Designing an antibody against a Spiroplasma HMA domain

The target is an HMA domain-containing protein from Spiroplasma, possibly just one domain of it. The binder is an antibody Fv, numbered sequentially along each chain.

Target: MNKEIRIYIDALDCASCAVTIDKTMQRLNIQDYNVLIPLKEVQISFDEQIVSEKNILGKLKKAGYKGEIIND

Starting design: VH: EVQLQQSGPELVKPGASVKISCKASGYKHSFVYINWMKQSPEKSLEWIGEILIFDNDRTDNQKFKAKATLTVDKSSSTAYMQLKSLTSEDSAVYYCARDTFDYWGQGTSVTVSS VL: DIVLTQSPASLAVSLGQRATISCRASESLRRKLFDRLQWYQQKPGQPPKVLIYAAYIRDSGVPARFSGSGSGTDFSLNIHPVEEDDIAMYFCQQGMSPPYTFGGGTKLEIK

The site includes a helical face running from A15 to R27, the neighbouring strand from D32 to L36, and a patch around K62. Binder residues are marked heavy or light, and unmarked residues are the target's. Nothing here is measured in a lab: every structure and effect is a computed prediction.

Problem: What do heavy Y33T and D99I do to the starting design?

Solution: They are predicted to weaken binding. Heavy Y33 rests against R27, while heavy D99 forms salt bridges with K23 and R27. The mutant has no reliable pose, but removing an acid beside two positive charges is a plausible cost.

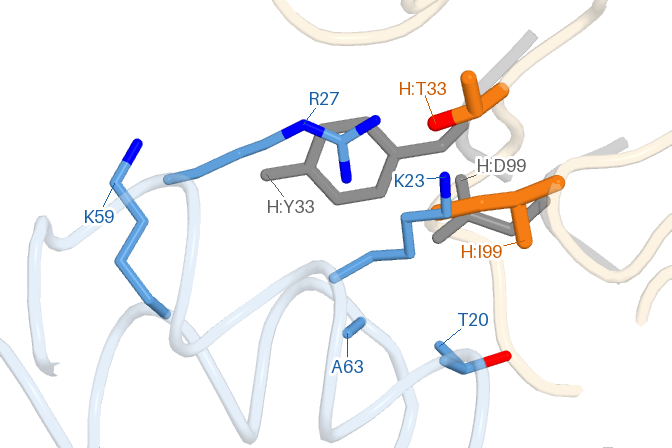
Heavy D99I and Y33T near target K23 and R27, with old side chains gray, new ones orange and target residues blue. Here and below, any dashes link polar atoms that lie close in one sampled model; only those that persist from model to model count as bonds in the text.

Problem: How do heavy H29F and D99E fare with light K32G and M96Y?

Solution: The set is predicted to be harmful. Heavy 99 stays acidic, but glycine cannot reproduce the salt bridge from light K32 to D32. With no dependable pose, the cause remains open.

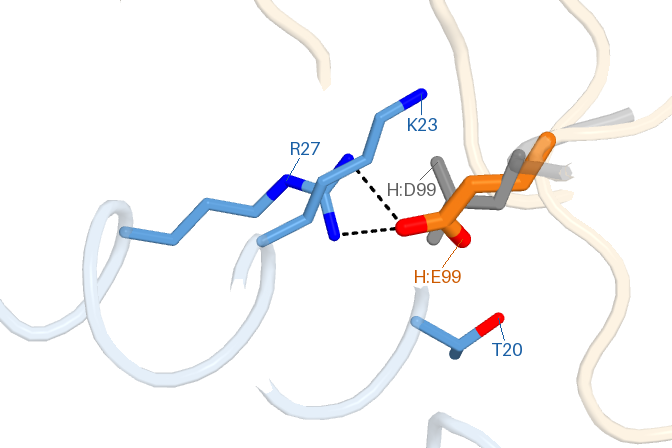
Heavy D99E with target T20, K23 and R27.

Problem: What follows from heavy D99Y and T100V with light I57L and Y100E?

Solution: They are predicted to strengthen binding greatly, and this mutant becomes the working design. Heavy Y99 gives up the salt bridges to K23 and R27 and lies against T20, K23 and A63. Light E100 takes over both bridges, replacing a tyrosine that touched K23 and Q26. Heavy 100 moves from S16 to V19 and T20, while light 57 stays on A15. The likely benefit is more nonpolar contact with the helix while its charges remain paired.

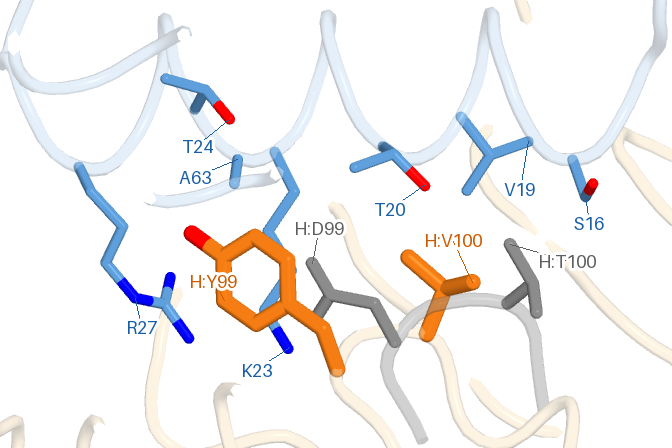
Heavy D99Y and T100V with target S16, V19, T20, K23, R27 and A63.

Problem: What about light L33N and L57M?

Solution: The pair is predicted to be helpful and joins the working design. Light 33, previously without a steady contact, now grazes N34. Light M57 still covers A15, and light F34 gains contact with A18. A polar side chain may suit the strand better, though neither mutation is tested alone.

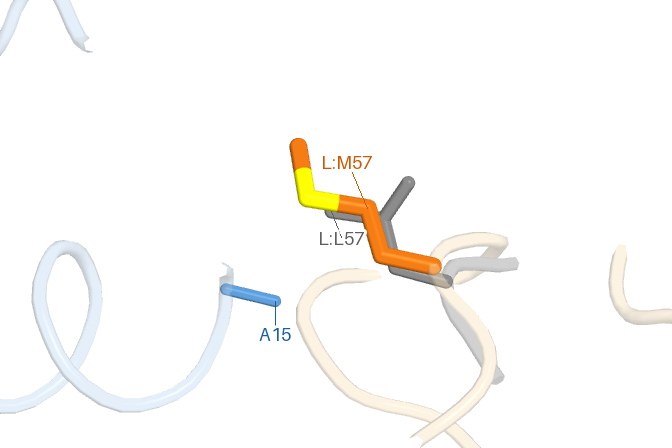
Light L57M beside target A15.

Problem: What happens with heavy E50Y and light M57Y, M96T and S97I?

Solution: Predicted binding weakens sharply, and no clear pose emerges. Tyrosine cannot replace the salt bridges from heavy E50 to K23 and R27, which may explain part of the loss.

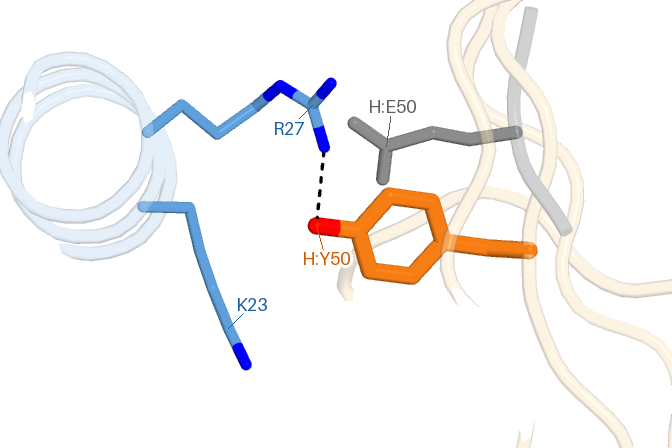
Heavy E50Y with target K23 and R27.

Problem: How do heavy F31T and F101I combine with light R31E and K32Y?

Solution: They are predicted to be very damaging. Heavy 31 loses its hold on K61 and K62, and heavy 101 its faint contact with K23. Light 31 loses a hydrogen bond to target Y33, and light 32 trades its D32 salt bridge for packing on that tyrosine. Both flanks of the interface seem to suffer.

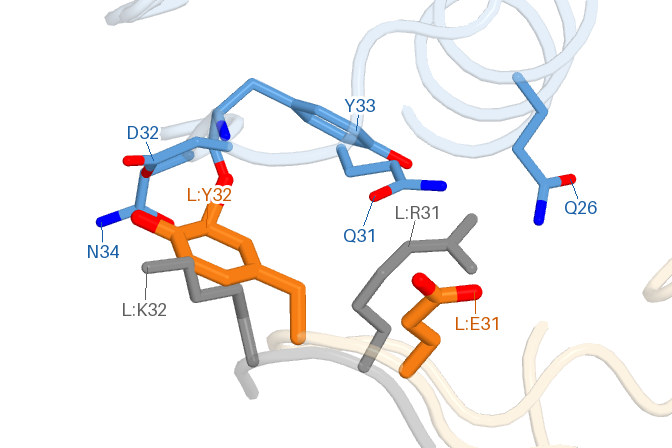
Light K32Y and R31E with target Q31, D32, Y33 and N34.

Problem: What is the effect of heavy F31D, E50M and Y99W with light F34D?

Solution: A large loss of binding is predicted, without a trustworthy pose. Light F34 lies on A18, V19 and D22, where aspartate would probably face both nonpolar surface and a like charge. Heavy 50 also loses its acid.

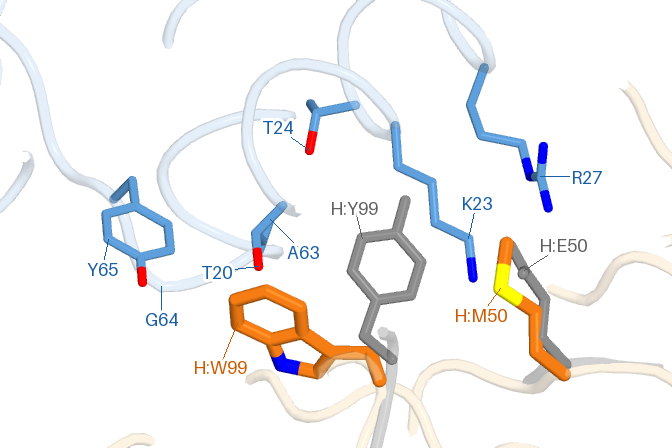
Heavy Y99W and E50M, laid onto the earlier pose, with target T20, K23, R27 and A63.

Problem: Where do heavy F31L and D102N with light R36Q and Y53D lead?

Solution: They are predicted to weaken binding severely, and the pose is uncertain. Light Y53, a framework residue, covers A15, S16 and V19, a largely nonpolar patch that seems ill suited to aspartate. Light 36 also gives up the charge that pairs with D22.

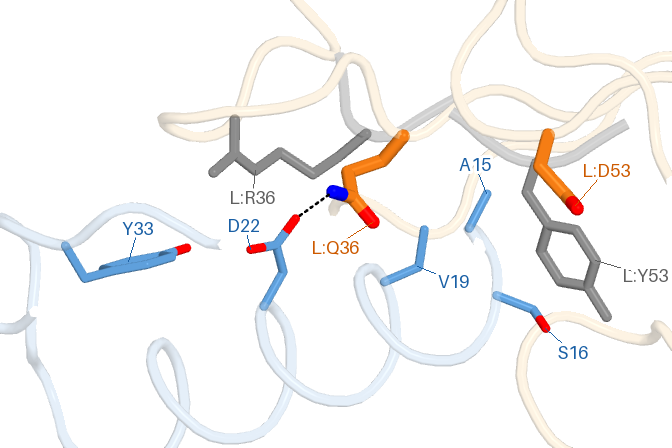
Light Y53D and R36Q with target A15, S16, V19, D22 and Y33.

Problem: What comes of heavy Y99E with light K32N, F34L and R36L?

Solution: This mutant is predicted to be advantageous and becomes the working design. The pose shifts, and heavy 99 exchanges helix packing for a salt bridge with R27. Light N32 drops the D32 bridge but hydrogen-bonds to the backbone of target Q31 and Y33. Light L34 keeps A18 and reaches V35. Light L36 merely packs against D22, while light R31 takes over that salt bridge.

Glutamate at heavy 99 also appears in an earlier, weaker mutant, so its value may depend on its neighbours.

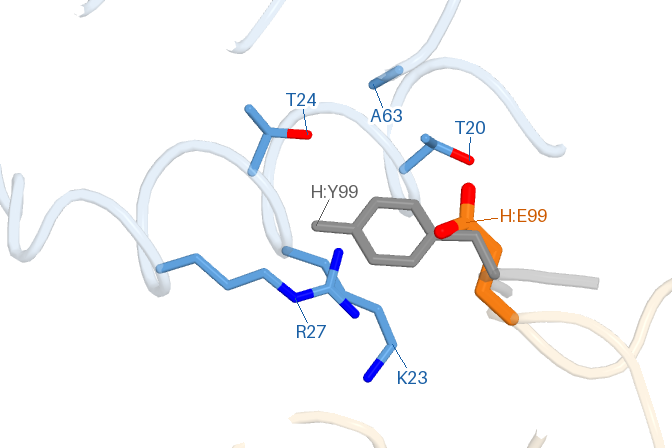
Heavy Y99E with target T20, K23, R27 and A63.

Problem: How does the design respond to heavy Y33V with light N33L, L34N and Y53L?

Solution: The changes are predicted to be very harmful, leaving no reliable pose. In the working design, light N33 hydrogen-bonds to the V35 backbone and light L34 fits against A18 and V35. Swapping their polar and nonpolar characters may spoil both contacts.

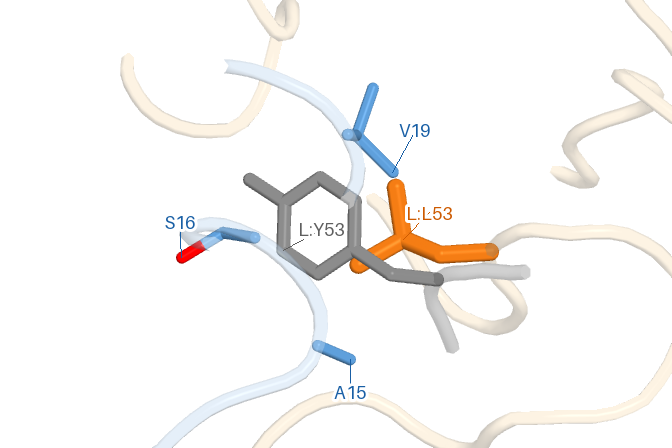
Light Y53L with target A15, S16 and V19.

Problem: What do heavy Y33W and light L36F, Y53T and R58I bring?

Solution: Binding is predicted to be much weaker. Larger rings replace the side chains on R27 and D22, and threonine offers less cover for A15, S16 and V19. Without a settled pose, these remain only suspects.

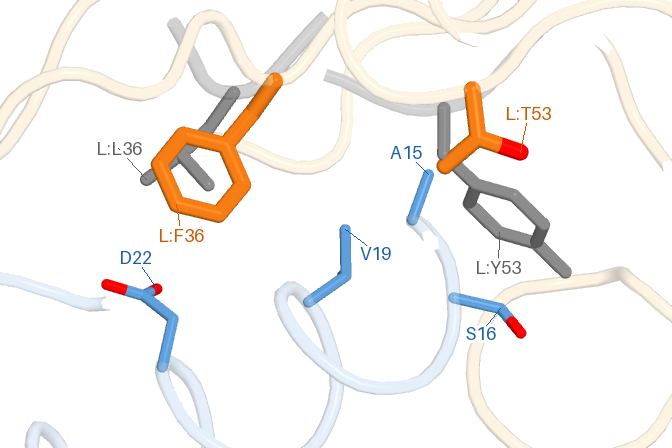
Light Y53T and L36F with target A15, S16, V19 and D22.

Problem: What results from heavy E99F with light N33M, Y53I and E100D?

Solution: The mutant is predicted to be strongly damaging. In a shifted pose, heavy F99 packs along the helix but gives up the R27 salt bridge. Light D100 loses K23, perhaps because it is shorter than glutamate. Light M33 loses the V35 backbone bond, and light I53 no longer reaches V19.

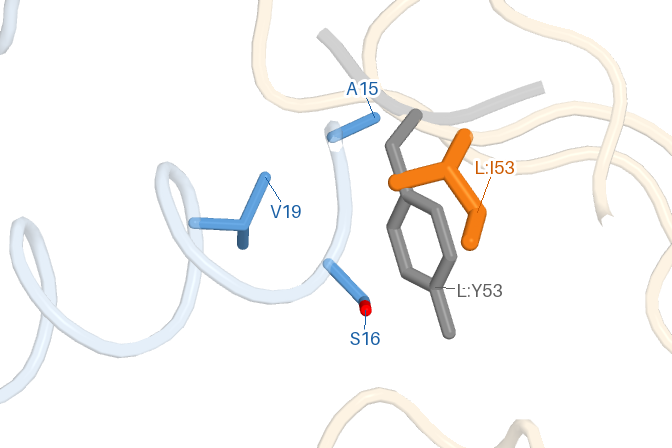
Light Y53I with target A15, S16 and V19.

Problem: How do light N33T, L36F, Y53F and G95K perform?

Solution: They are predicted to weaken binding markedly. Light T33 lets go of the strand, and light F53 loses V19, which light F36 and K95 now touch. That lysine, replacing a glycine that barely meets D22, sits close to K23 and probably repels it.

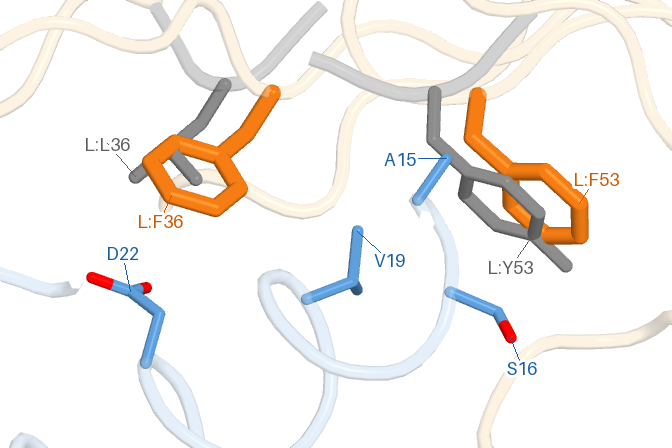
Light Y53F and L36F with target A15, S16, V19 and D22.

Problem: What about heavy F31M with light R31Y, N32S and M57I?

Solution: The prediction is a steep loss of binding, with no firm pose. Tyrosine cannot make the salt bridge from light R31 to D22, and serine may be too short for the backbone bonds of light N32.

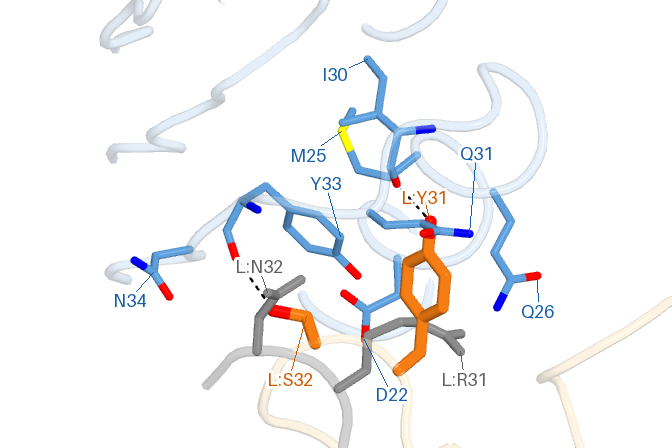
Light R31Y and N32S with target D22, Q26, Q31 and Y33.

Problem: What is the effect of heavy F31L with light R31F, N33F and L34W?

Solution: The combination is predicted to be highly damaging, and its pose is unresolved. Three rings replace residues that pair with D22 or fit along the strand, so lost polar bonds and crowding are both plausible.

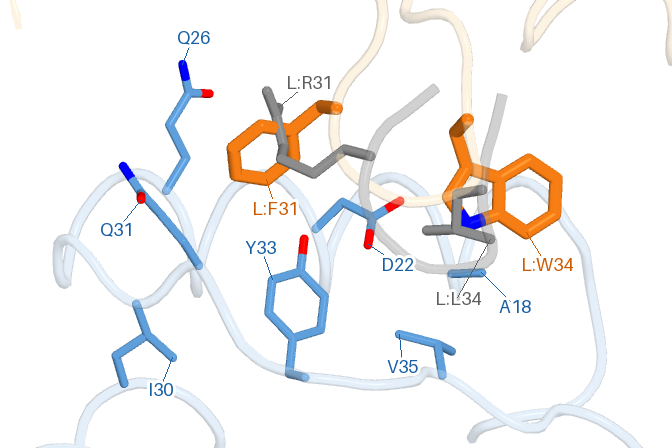
Light R31F and L34W with target A18, D22, Y33 and V35.

Problem: How do heavy Y33R and V100I fare with light N32E and Y53R?

Solution: They are predicted to weaken binding greatly. No pose is dependable, but heavy R33 would bring positive charge toward R27, and light E32 would put negative charge near D32 while removing a hydrogen-bond donor.

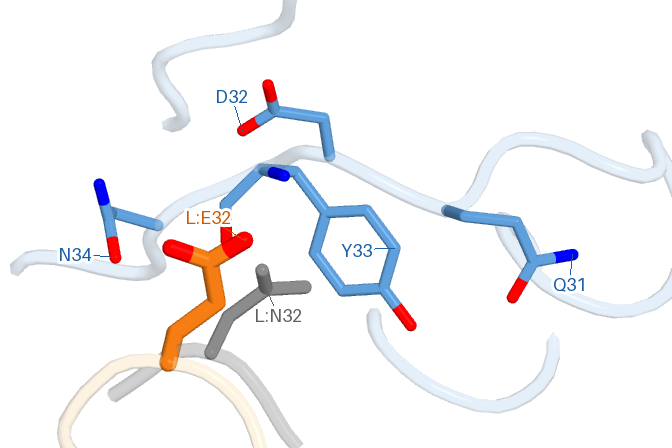
Light N32E, laid onto the earlier pose, with target Q31, D32, Y33 and N34.

Problem: What happens with heavy V100G and light R31F, L34K and Y53K?

Solution: The mutant is predicted to be very harmful. The pose shifts, and light K34 leaves A18 and V35 to take the D22 salt bridge that light 31 loses. Heavy G100 only brushes V19, and light K53 has no steady contact. Rescuing one charge pair apparently cannot offset uncovering the helix.

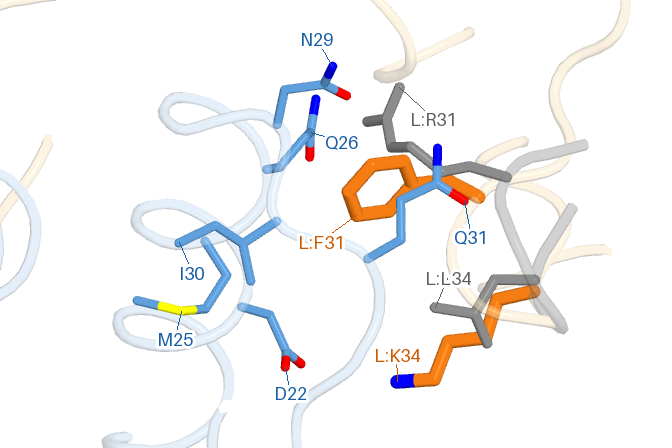
Light R31F and L34K with target D22, Q26 and Q31, the old binder laid onto the new pose.

The best design carries heavy D99E and T100V with light K32N, L33N, F34L, R36L, I57M and Y100E. It is predicted to bind far better than the starting design, with a confidently modelled interface.

Final design: VH: EVQLQQSGPELVKPGASVKISCKASGYKHSFVYINWMKQSPEKSLEWIGEILIFDNDRTDNQKFKAKATLTVDKSSSTAYMQLKSLTSEDSAVYYCAREVFDYWGQGTSVTVSS VL: DIVLTQSPASLAVSLGQRATISCRASESLRRNNLDLLQWYQQKPGQPPKVLIYAAYMRDSGVPARFSGSGSGTDFSLNIHPVEEDDIAMYFCQQGMSPPETFGGGTKLEIK

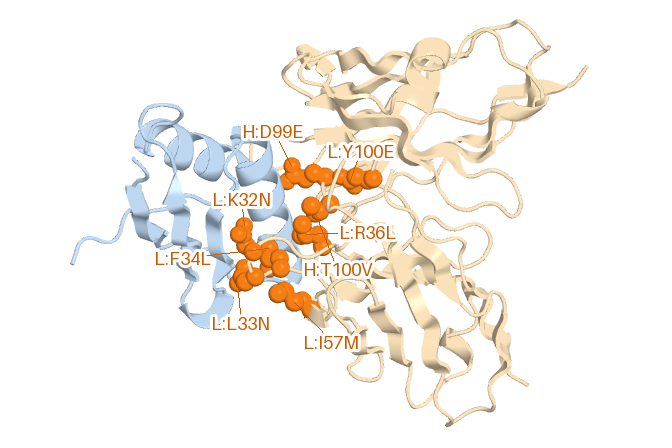
The final complex, with the target pale blue, the binder pale orange and side chains that differ from the start as orange spheres.

Since mutations always come in groups, single-position lessons are inferences. The predictions favor complementary charges along the helix: glutamates at heavy 50 and 99 for R27, glutamate at light 100 for K23, and arginine at light 31 for D22.

They also favor nonpolar cover around A15, A18 and V19, from heavy V100 and light L34, Y53 and M57. Every mutant that replaces light Y53 is predicted to be far weaker. Asparagines at light 32 and 33 suit the strand's backbone, while the rings of heavy F31 and Y33 rest on K62 and R27.

The predictions argue against placing like charges beside D22, K23 or R27, putting charge on the nonpolar patch, and removing a salt bridge that no other residue can take over.